The binding site on bacterial molybdenum cofactor biosynthesis protein B posed a problem of mixed chemistry. Leucine, isoleucine and tyrosine side chains lay among acidic and basic ones, across helices, strands and loops, so a binder had to cover nonpolar surface while accommodating the charges beside it. All structures here were computer models, and their effects on binding were predicted, not measured.

Target sequence: MRNNRQEAMDAADFDKSFAVLTMSDKGSQGNREDTSGRYLQEKLLEQGYVLKDYRIIPDRKELIVETLIELTDVQQNALVVTTGGTGLSPSDVTPEAMERVLEKEIPGMAEAMRSASLQKTSRAMLSRGKAGVRGKSLIVNLPGSLKAVRENLEVILDVIPHALEKIQGGQGDCGGS

Starting design, a helical minibinder of 77 residues: SELEDLLDEMDALQLRRNRLVAEYFELKERGSGSAAQRRRIERTKEAIDRVQRRQDEVLEEVAEARRREARRNGRRR

This is the structural model for those sequences.
Amino acid sequence: MRNNRQEAMDAADFDKSFAVLTMSDKGSQGNREDTSGRYLQEKLLEQGYVLKDYRIIPDRKELIVETLIELTDVQQNALVVTTGGTGLSPSDVTPEAMERVLEKEIPGMAEAMRSASLQKTSRAMLSRGKAGVRGKSLIVNLPGSLKAVRENLEVILDVIPHALEKIQGGQGDCGGS
Amino acid sequence: SELEDLLDEMDALQLRRNRLVAEYFELKERGSGSAAQRRRIERTKEAIDRVQRRQDEVLEEVAEARRREARRNGRRR
């Protein structure tokens, strides 16, 4: 007889798969530990999500676009969280890659995260991260620093299940969207 | 713990993959086209594929370890 736990997991209300994508030139070369990416994996695993992939790539716009499309269209992750590339340096191009990838932007998510970070530092004004939808995937940019990642993820954790349910066409939304 | 060991292994695999990917792009950018260069590119790509397969196996173990820990703890708030 097969494992009854597997049958229960297969009957979950909505897909809770996720991937973590870090943009870091030094991290992609093995010259820096990715403490932000590790935190994202651990925290989302604690929340019951299922980790499907983890990538560290350099801050190259076309590579970010290709990787996001792979994580969403090919792997079909329900949630993709990114860290890095959201500031003002010349190599910070994650928001521009998101413009190429997103079908719907969710400006309120990015606004909420920046608002919370502004309570801690005025430097949060300079973050250019985005959040949005591609297909059935939610993609969320987080800043590069561990402190900011922790602060920003905390703000949005409670809303992510509802967003995923809506994106996937949850039963509670019969007859409309 | 089992989950910590798996995530440590995932970190090590990611670092190895990153070094291989960096080497792959450097080889592709040089573009000499020699048979030796093409063989080096192919071997690097094969090594990346092997690391990816091991990463996939580790991810499956992570999922199993989380299910075991969730059942043991029984906590949800």
């Amino acid at each position: 007889m097969r494992n009854n736990r597997q049958e229960a997991m297969d009957a979950a209300d909505f897909d809770k798969s996720f991937a973590v994508l870090t943009m870091s030139d030094k991290g992609s070369q093995g010259n820096r530990e990715d403490t932000s990416g590790r935190y994202l994996q651990e925290k989302l695993l604690e929340q019951g999500y299922v980790l499907k992939d983890y990538r560290i790539i350099p801050d190259r716009k076309e590579l970010i676009v290709e990787t996001l499309i792979e994580l969403t269209d090919v792997q079909q992750n329900a949630l993709v969280v990114t860290t890095g590339g959201t500031g003002l340096s010349p190599s910070d191009v994650t928001p521009e890659a998101m413009e190429r990838v997103l079908e719907k932007e969710i400006p309120g998510m990015a606004e909420a995260m920046r608002s919370a970070s502004l309570q801690k530092t005025s430097r949060a004004m300079l973050s250019r991260g985005k959040a949005g939808v591609r297909g059935k995937s939610l993609i969320v940019n987080l800043p590069g620093s561990l402190k900011a990642v922790r602060e920003n993820l905390e703000v949005i954790l409670d809303v992510i299940p509802h967003a995923l349910e809506k994106i996937q066409g949850g039963q509670g939304d019969c007859g409309g969207s | 713990s089992e989950l910590e060991d798996l995530l440590d292994e995932m970190d090590a695999l990611q670092l190895r993959r990153n070094r291989l990917v960096a080497e792959y792009f450097e080889l592709k950018e040089r573009g000499s086209g020699s048979a030796a260069q093409r063989r080096r590119i192919e071997r690097t790509k094969e090594a990346i594929d092997r690391v990816q397969r091991r990463q996939d196996e580790v991810l499956e173990e992570v999922a199993e370890a989380r299910r075991r820990e969730a059942r043991r703890n029984g906590r949800r708030r």

The first variant, p.Leu7Trp + p.Arg17Asp, altered the binder's first helix, where Leu7 rested against target Arg38 and Arg17 lay against the similarly charged target Arg55. It ranked far worse than the start, and no reliable bound arrangement emerged. Tryptophan may have been too bulky, but the effects of the two replacements could not be separated.

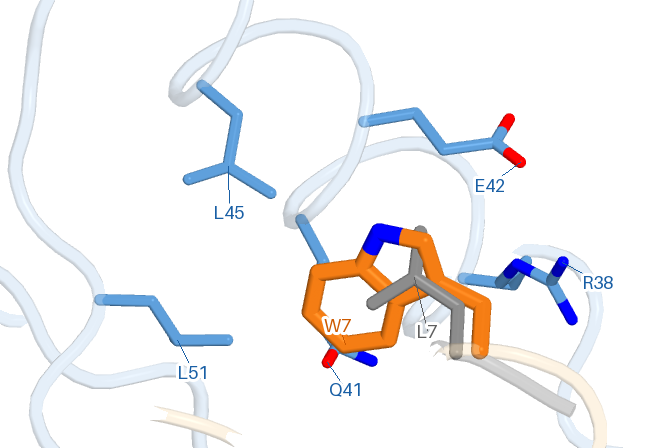
The p.Leu7Trp replacement, overlaid on the earlier design's pose, with the old side chain in gray, the new one in orange, and target Arg38, Gln41, Glu42, Leu45 and Leu51 in blue. In every panel, a dashed line is a polar contact in that particular model; the text counts only contacts that most of the models share.

In p.Asp8Ile, a branched hydrocarbon replaced the first-helix aspartate that formed a salt bridge with target Arg38. The calculation disfavored it relative to the start. The binder could not be placed with confidence, plausibly because that charge pair had helped to position the helix.

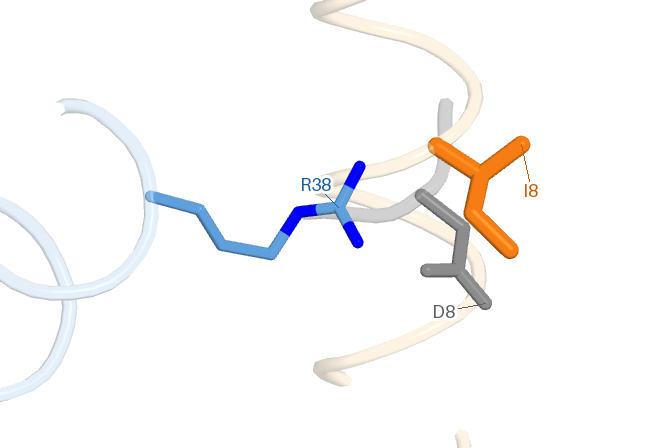
The p.Asp8Ile replacement beside target Arg38.

On the binder's second helix, p.Arg66Ala removed a side chain that leaned on target Leu45 and hydrogen-bonded to its backbone. This variant came out ahead in the prediction and became the running best. Ala66 only grazed Leu45, but the binder shifted and brought its Leu7 against that target residue. The long arginine may have stood in the way of a better nonpolar fit.

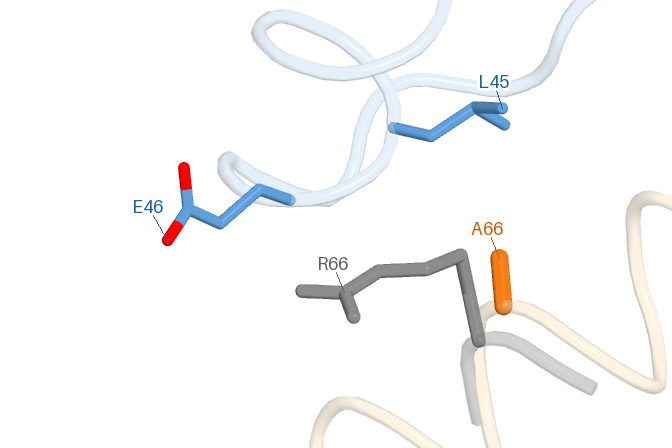
The p.Arg66Ala replacement with target Leu45 and Glu46.

With Ala66 retained, p.Leu3Ile changed a residue near the binder's amino terminus that also contacted target Leu45. The ranking was essentially unchanged, and Leu3 stayed. Ile3 hardly reached Leu45 and binder Leu7 lost its contact there, while binder Met10 gained one with target Tyr54, perhaps in compensation.

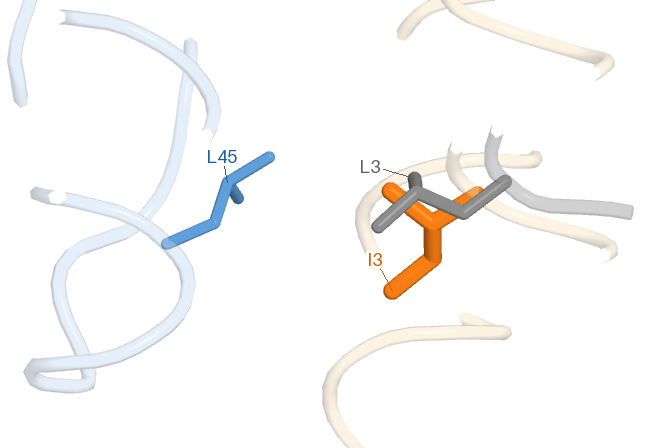
The p.Leu3Ile replacement next to target Leu45.

The p.Asp8Ile replacement was then tried on the Ala66 background, where Asp8 still paired with target Arg38. It brought a predicted loss and was set aside. Ile8 scarcely met the arginine, and binder Leu7 stopped packing against it too, suggesting that the salt bridge also held Arg38 in place for its neighbor.

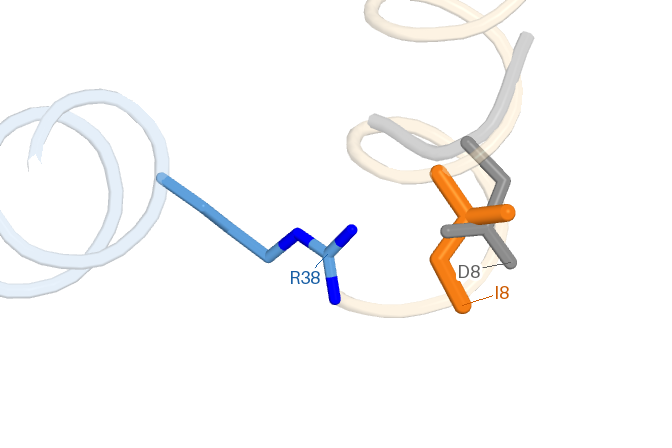
The p.Asp8Ile replacement on the Ala66 background, with target Arg38.

Binder Leu7, which in the running best nestled among target Arg38, Glu42 and Leu45, was exchanged for its isomer in p.Leu7Ile. This variant was expected to be a much weaker binder, and its placement was uncertain. Because size and hydrophobicity were preserved, shape was the likely cause: isoleucine branches closer to the backbone and is somewhat less suited to a helix.

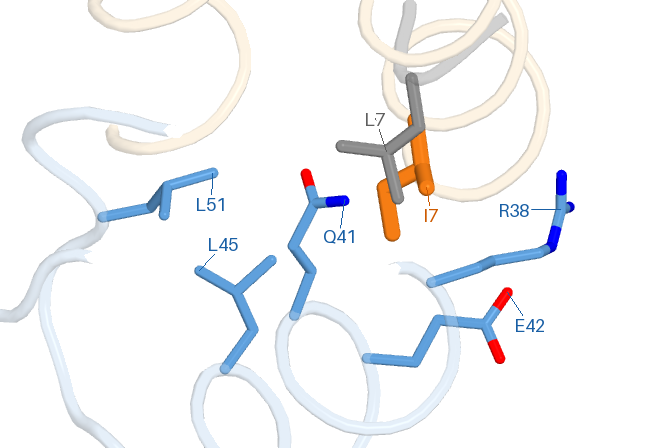
The p.Leu7Ile replacement among target Arg38, Gln41, Glu42, Leu45 and Leu51.

The variant p.Leu59Tyr put a phenol ring on the second helix, where leucine lay over the target's strand residues Leu51 and Lys52. It came out behind the running best. Tyr59 nevertheless kept those contacts, reached target Asp53, and hydrogen-bonded to both Asp53 and the backbone of target Tyr54. The contacts did not explain the loss, although stripping water from polar groups can cost more than new hydrogen bonds repay.

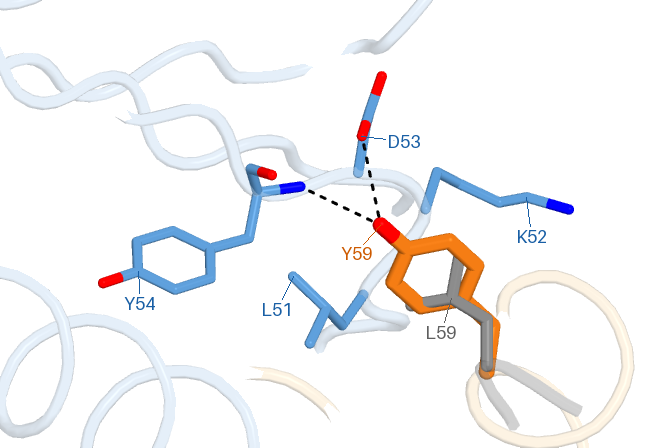
The p.Leu59Tyr replacement with target Leu51, Lys52, Asp53 and Tyr54.

In p.Leu59Phe, the same leucine over target Leu51 and Lys52 gave way to a ring without a hydroxyl. The prediction was about level with the running best, which kept Leu59. Phe59 spanned target Leu51 through Tyr54; elsewhere, binder Arg19 gained a hydrogen bond to the backbone of target Gly30, and binder Asn18 lost one to that of target Ser28. A ring thus seemed tolerable, pointing to the hydroxyl as tyrosine's liability.

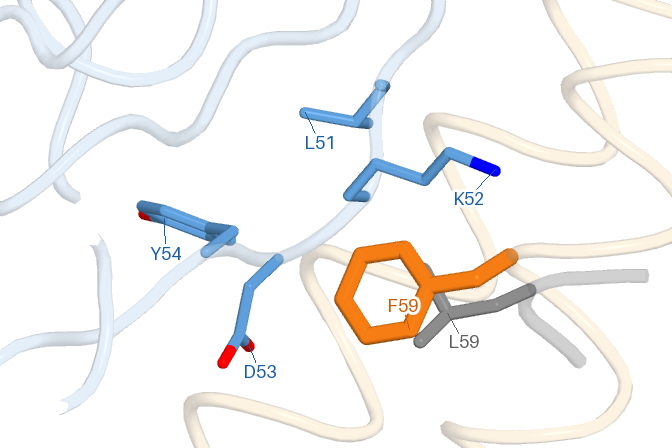
The p.Leu59Phe replacement along target Leu51, Lys52, Asp53 and Tyr54.

Next, p.Met10Leu replaced a first-helix methionine that had no consistent target contact in the running best. The calculation favored it, and it was carried forward with Ala66. Leu10 settled against target Tyr54, binder Leu59 extended to target Asp53, and binder Arg19 hydrogen-bonded to the backbone of target Gly30. The less flexible leucine probably offered the aromatic ring a steadier nonpolar partner.

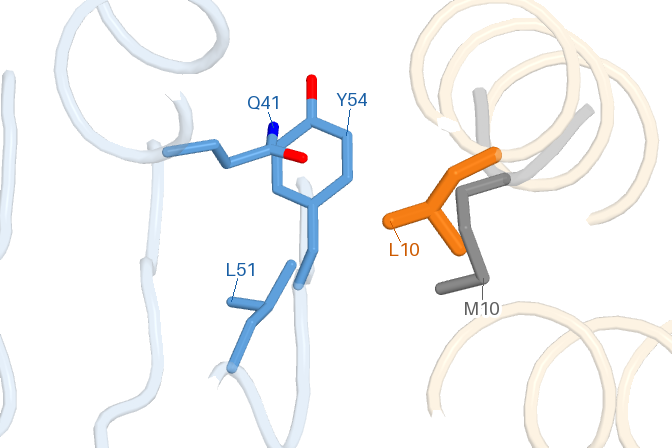
The p.Met10Leu replacement with target Gln41, Leu51 and Tyr54.

One helical turn along, p.Gln14Lys introduced a positive charge where glutamine lay across target Tyr54, Arg55 and Ile56. The predicted loss was large. No dependable pose was obtained, but repulsion from target Arg55 or partial burial of the charge could have been responsible.

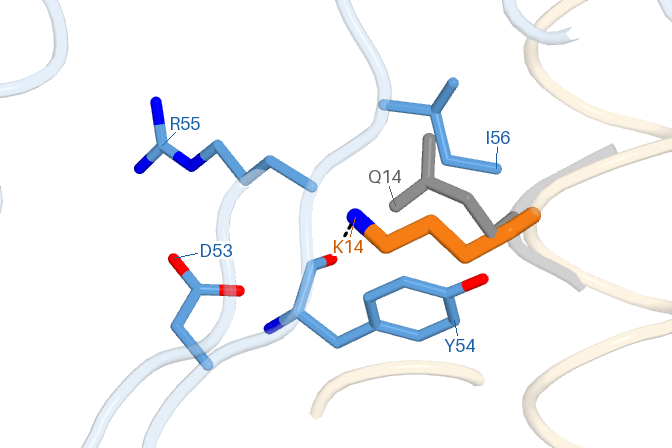
The p.Gln14Lys replacement with target Asp53, Tyr54, Arg55 and Ile56.

In p.Val62Glu, an acid took the place of the second-helix valine touching target Leu45. This variant ranked far worse than the running best and gave no convincing complex. A carboxylate was presumably a poor partner for the leucine's hydrocarbon surface.

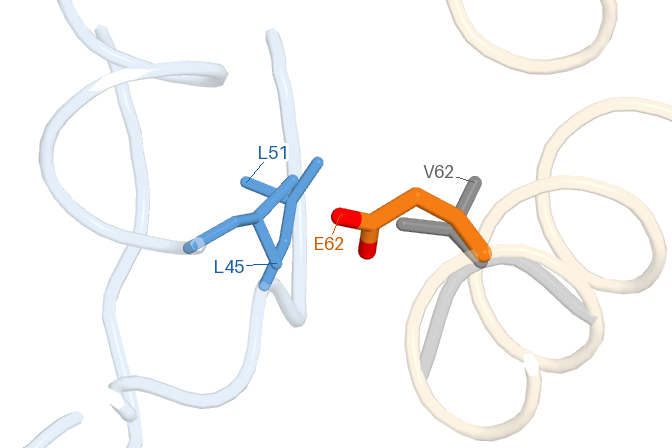
The p.Val62Glu replacement, overlaid on the earlier design's pose, with target Leu45 and Leu51.

The pair p.Leu7Glu + p.Gln14Leu changed both the leucine against target Arg38 and Leu45 and the glutamine against target Tyr54, Arg55 and Ile56. It was strongly disfavored by the calculation, and the binder's position was left unresolved. Charge at a nonpolar contact, loss of the glutamine's amide, or both may have contributed.

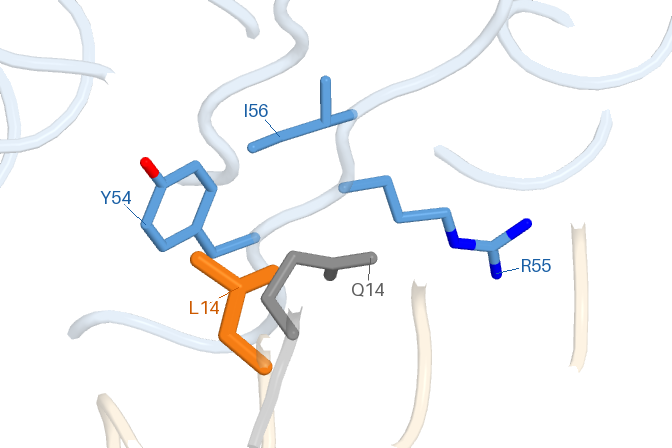
The p.Gln14Leu replacement with target Tyr54, Arg55 and Ile56.

A single replacement, p.Leu7Asp, put a short acidic side chain where leucine met target Arg38 and Leu45. It came out far behind in the prediction, without a trustworthy pose. Any attraction to the arginine apparently could not make up for the leucine's packing.

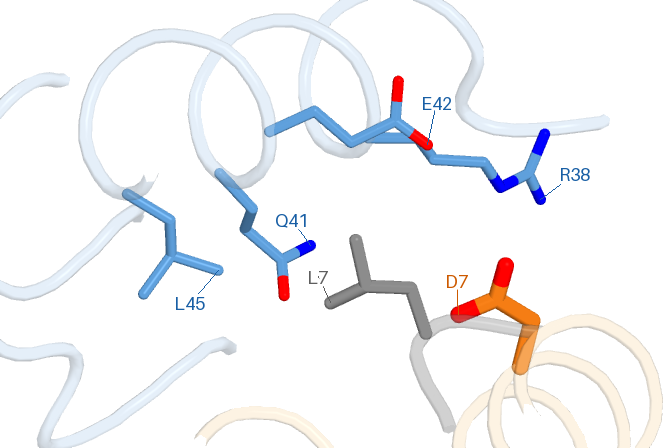
The p.Leu7Asp replacement with target Arg38, Gln41, Glu42 and Leu45.

The variant p.Glu4Arg + p.Asp11Tyr replaced two first-helix acids: Glu4, which only brushed target Arg38, and Asp11, which formed a salt bridge with it. The result was a large predicted gain and a new running best. Arg4 paired with target Glu42, despite lying near the positive Arg38, and Tyr11 packed against target Tyr54 and Ile56. The backbone of binder Leu7 also gained a hydrogen bond to Arg38. In exchange, binder Gln14 and Asn18 lost their packing with target Tyr54 and Ser28, respectively, and binder Arg19 lost its bond to target Gly30. The new charge pair and aromatic packing may both have helped, but neither was tested alone.

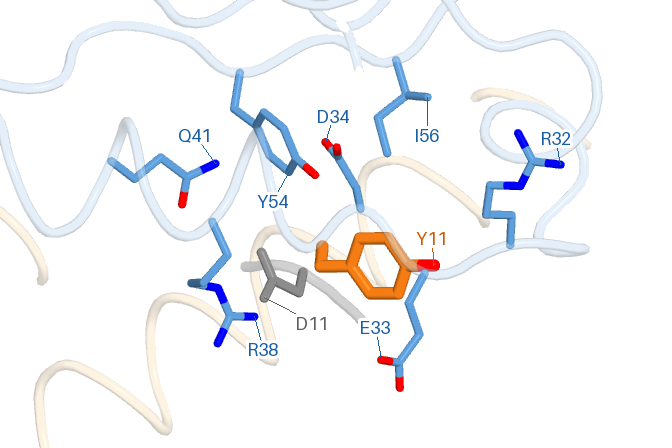
The p.Asp11Tyr replacement with nearby target residues, including Asp34, Arg38, Tyr54 and Ile56.

On that background, p.Leu7Gln + p.Asn18Glu replaced the leucine contacting target Arg38, Gln41 and Leu45 and the asparagine hydrogen-bonded to the backbones of target Ser28 and Ile56. It was expected to be a weaker binder and was not kept. Gln7 lay against target Arg38 and Glu42 and hydrogen-bonded to target Gln41 and the Arg38 backbone, but left Leu45. Glu18 rested on target Pro58 without the former backbone bonds. These losses probably outweighed new contacts made by binder Tyr11, Gln14 and Gln55, though each replacement's share was unknown.

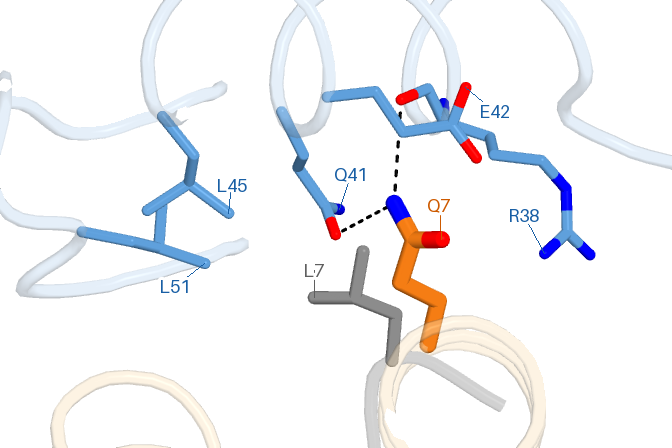
The p.Leu7Gln replacement with target Arg38, Gln41, Glu42, Leu45 and Leu51.

The best design overall was p.Glu4Arg + p.Met10Leu + p.Asp11Tyr + p.Arg66Ala. It ranked far better than the start, and its interface was predicted with confidence.

Final sequence: SELRDLLDELYALQLRRNRLVAEYFELKERGSGSAAQRRRIERTKEAIDRVQRRQDEVLEEVAEAARREARRNGRRR

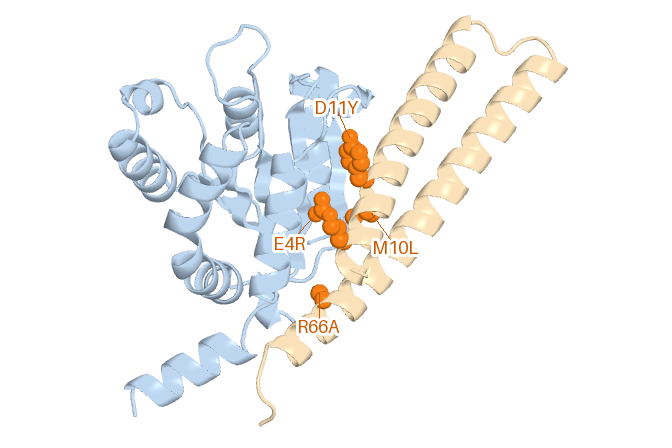
The whole final complex, with the target in pale blue, the binder in pale orange, and side chains that differ from the start as orange spheres.

Taken together, the predictions favored a well-fitted nonpolar center with complementary charges at its edge. Target Leu45 was best served by binder Leu7, Val62 and the small Ala66, and target Tyr54 and Ile56 by binder Leu10 and the aromatic Tyr11. Binder position 59 accepted leucine or phenylalanine. At the edge, the preferred design set the acidic Asp8 against target Arg38 and the basic Arg4 against target Glu42, with Arg4 and Tyr11 supported only as a pair. It also kept neutral amides at binder positions 14 and 18, although Asn18 was never varied alone.

The calculations argued against isoleucine or an acid at binder position 7, loss of the acid at 8, lysine at 14, tyrosine at 59 and glutamate at 62. Extra hydrogen bonds were no guarantee of a predicted gain, and shape and charge matching appeared to be the better guides.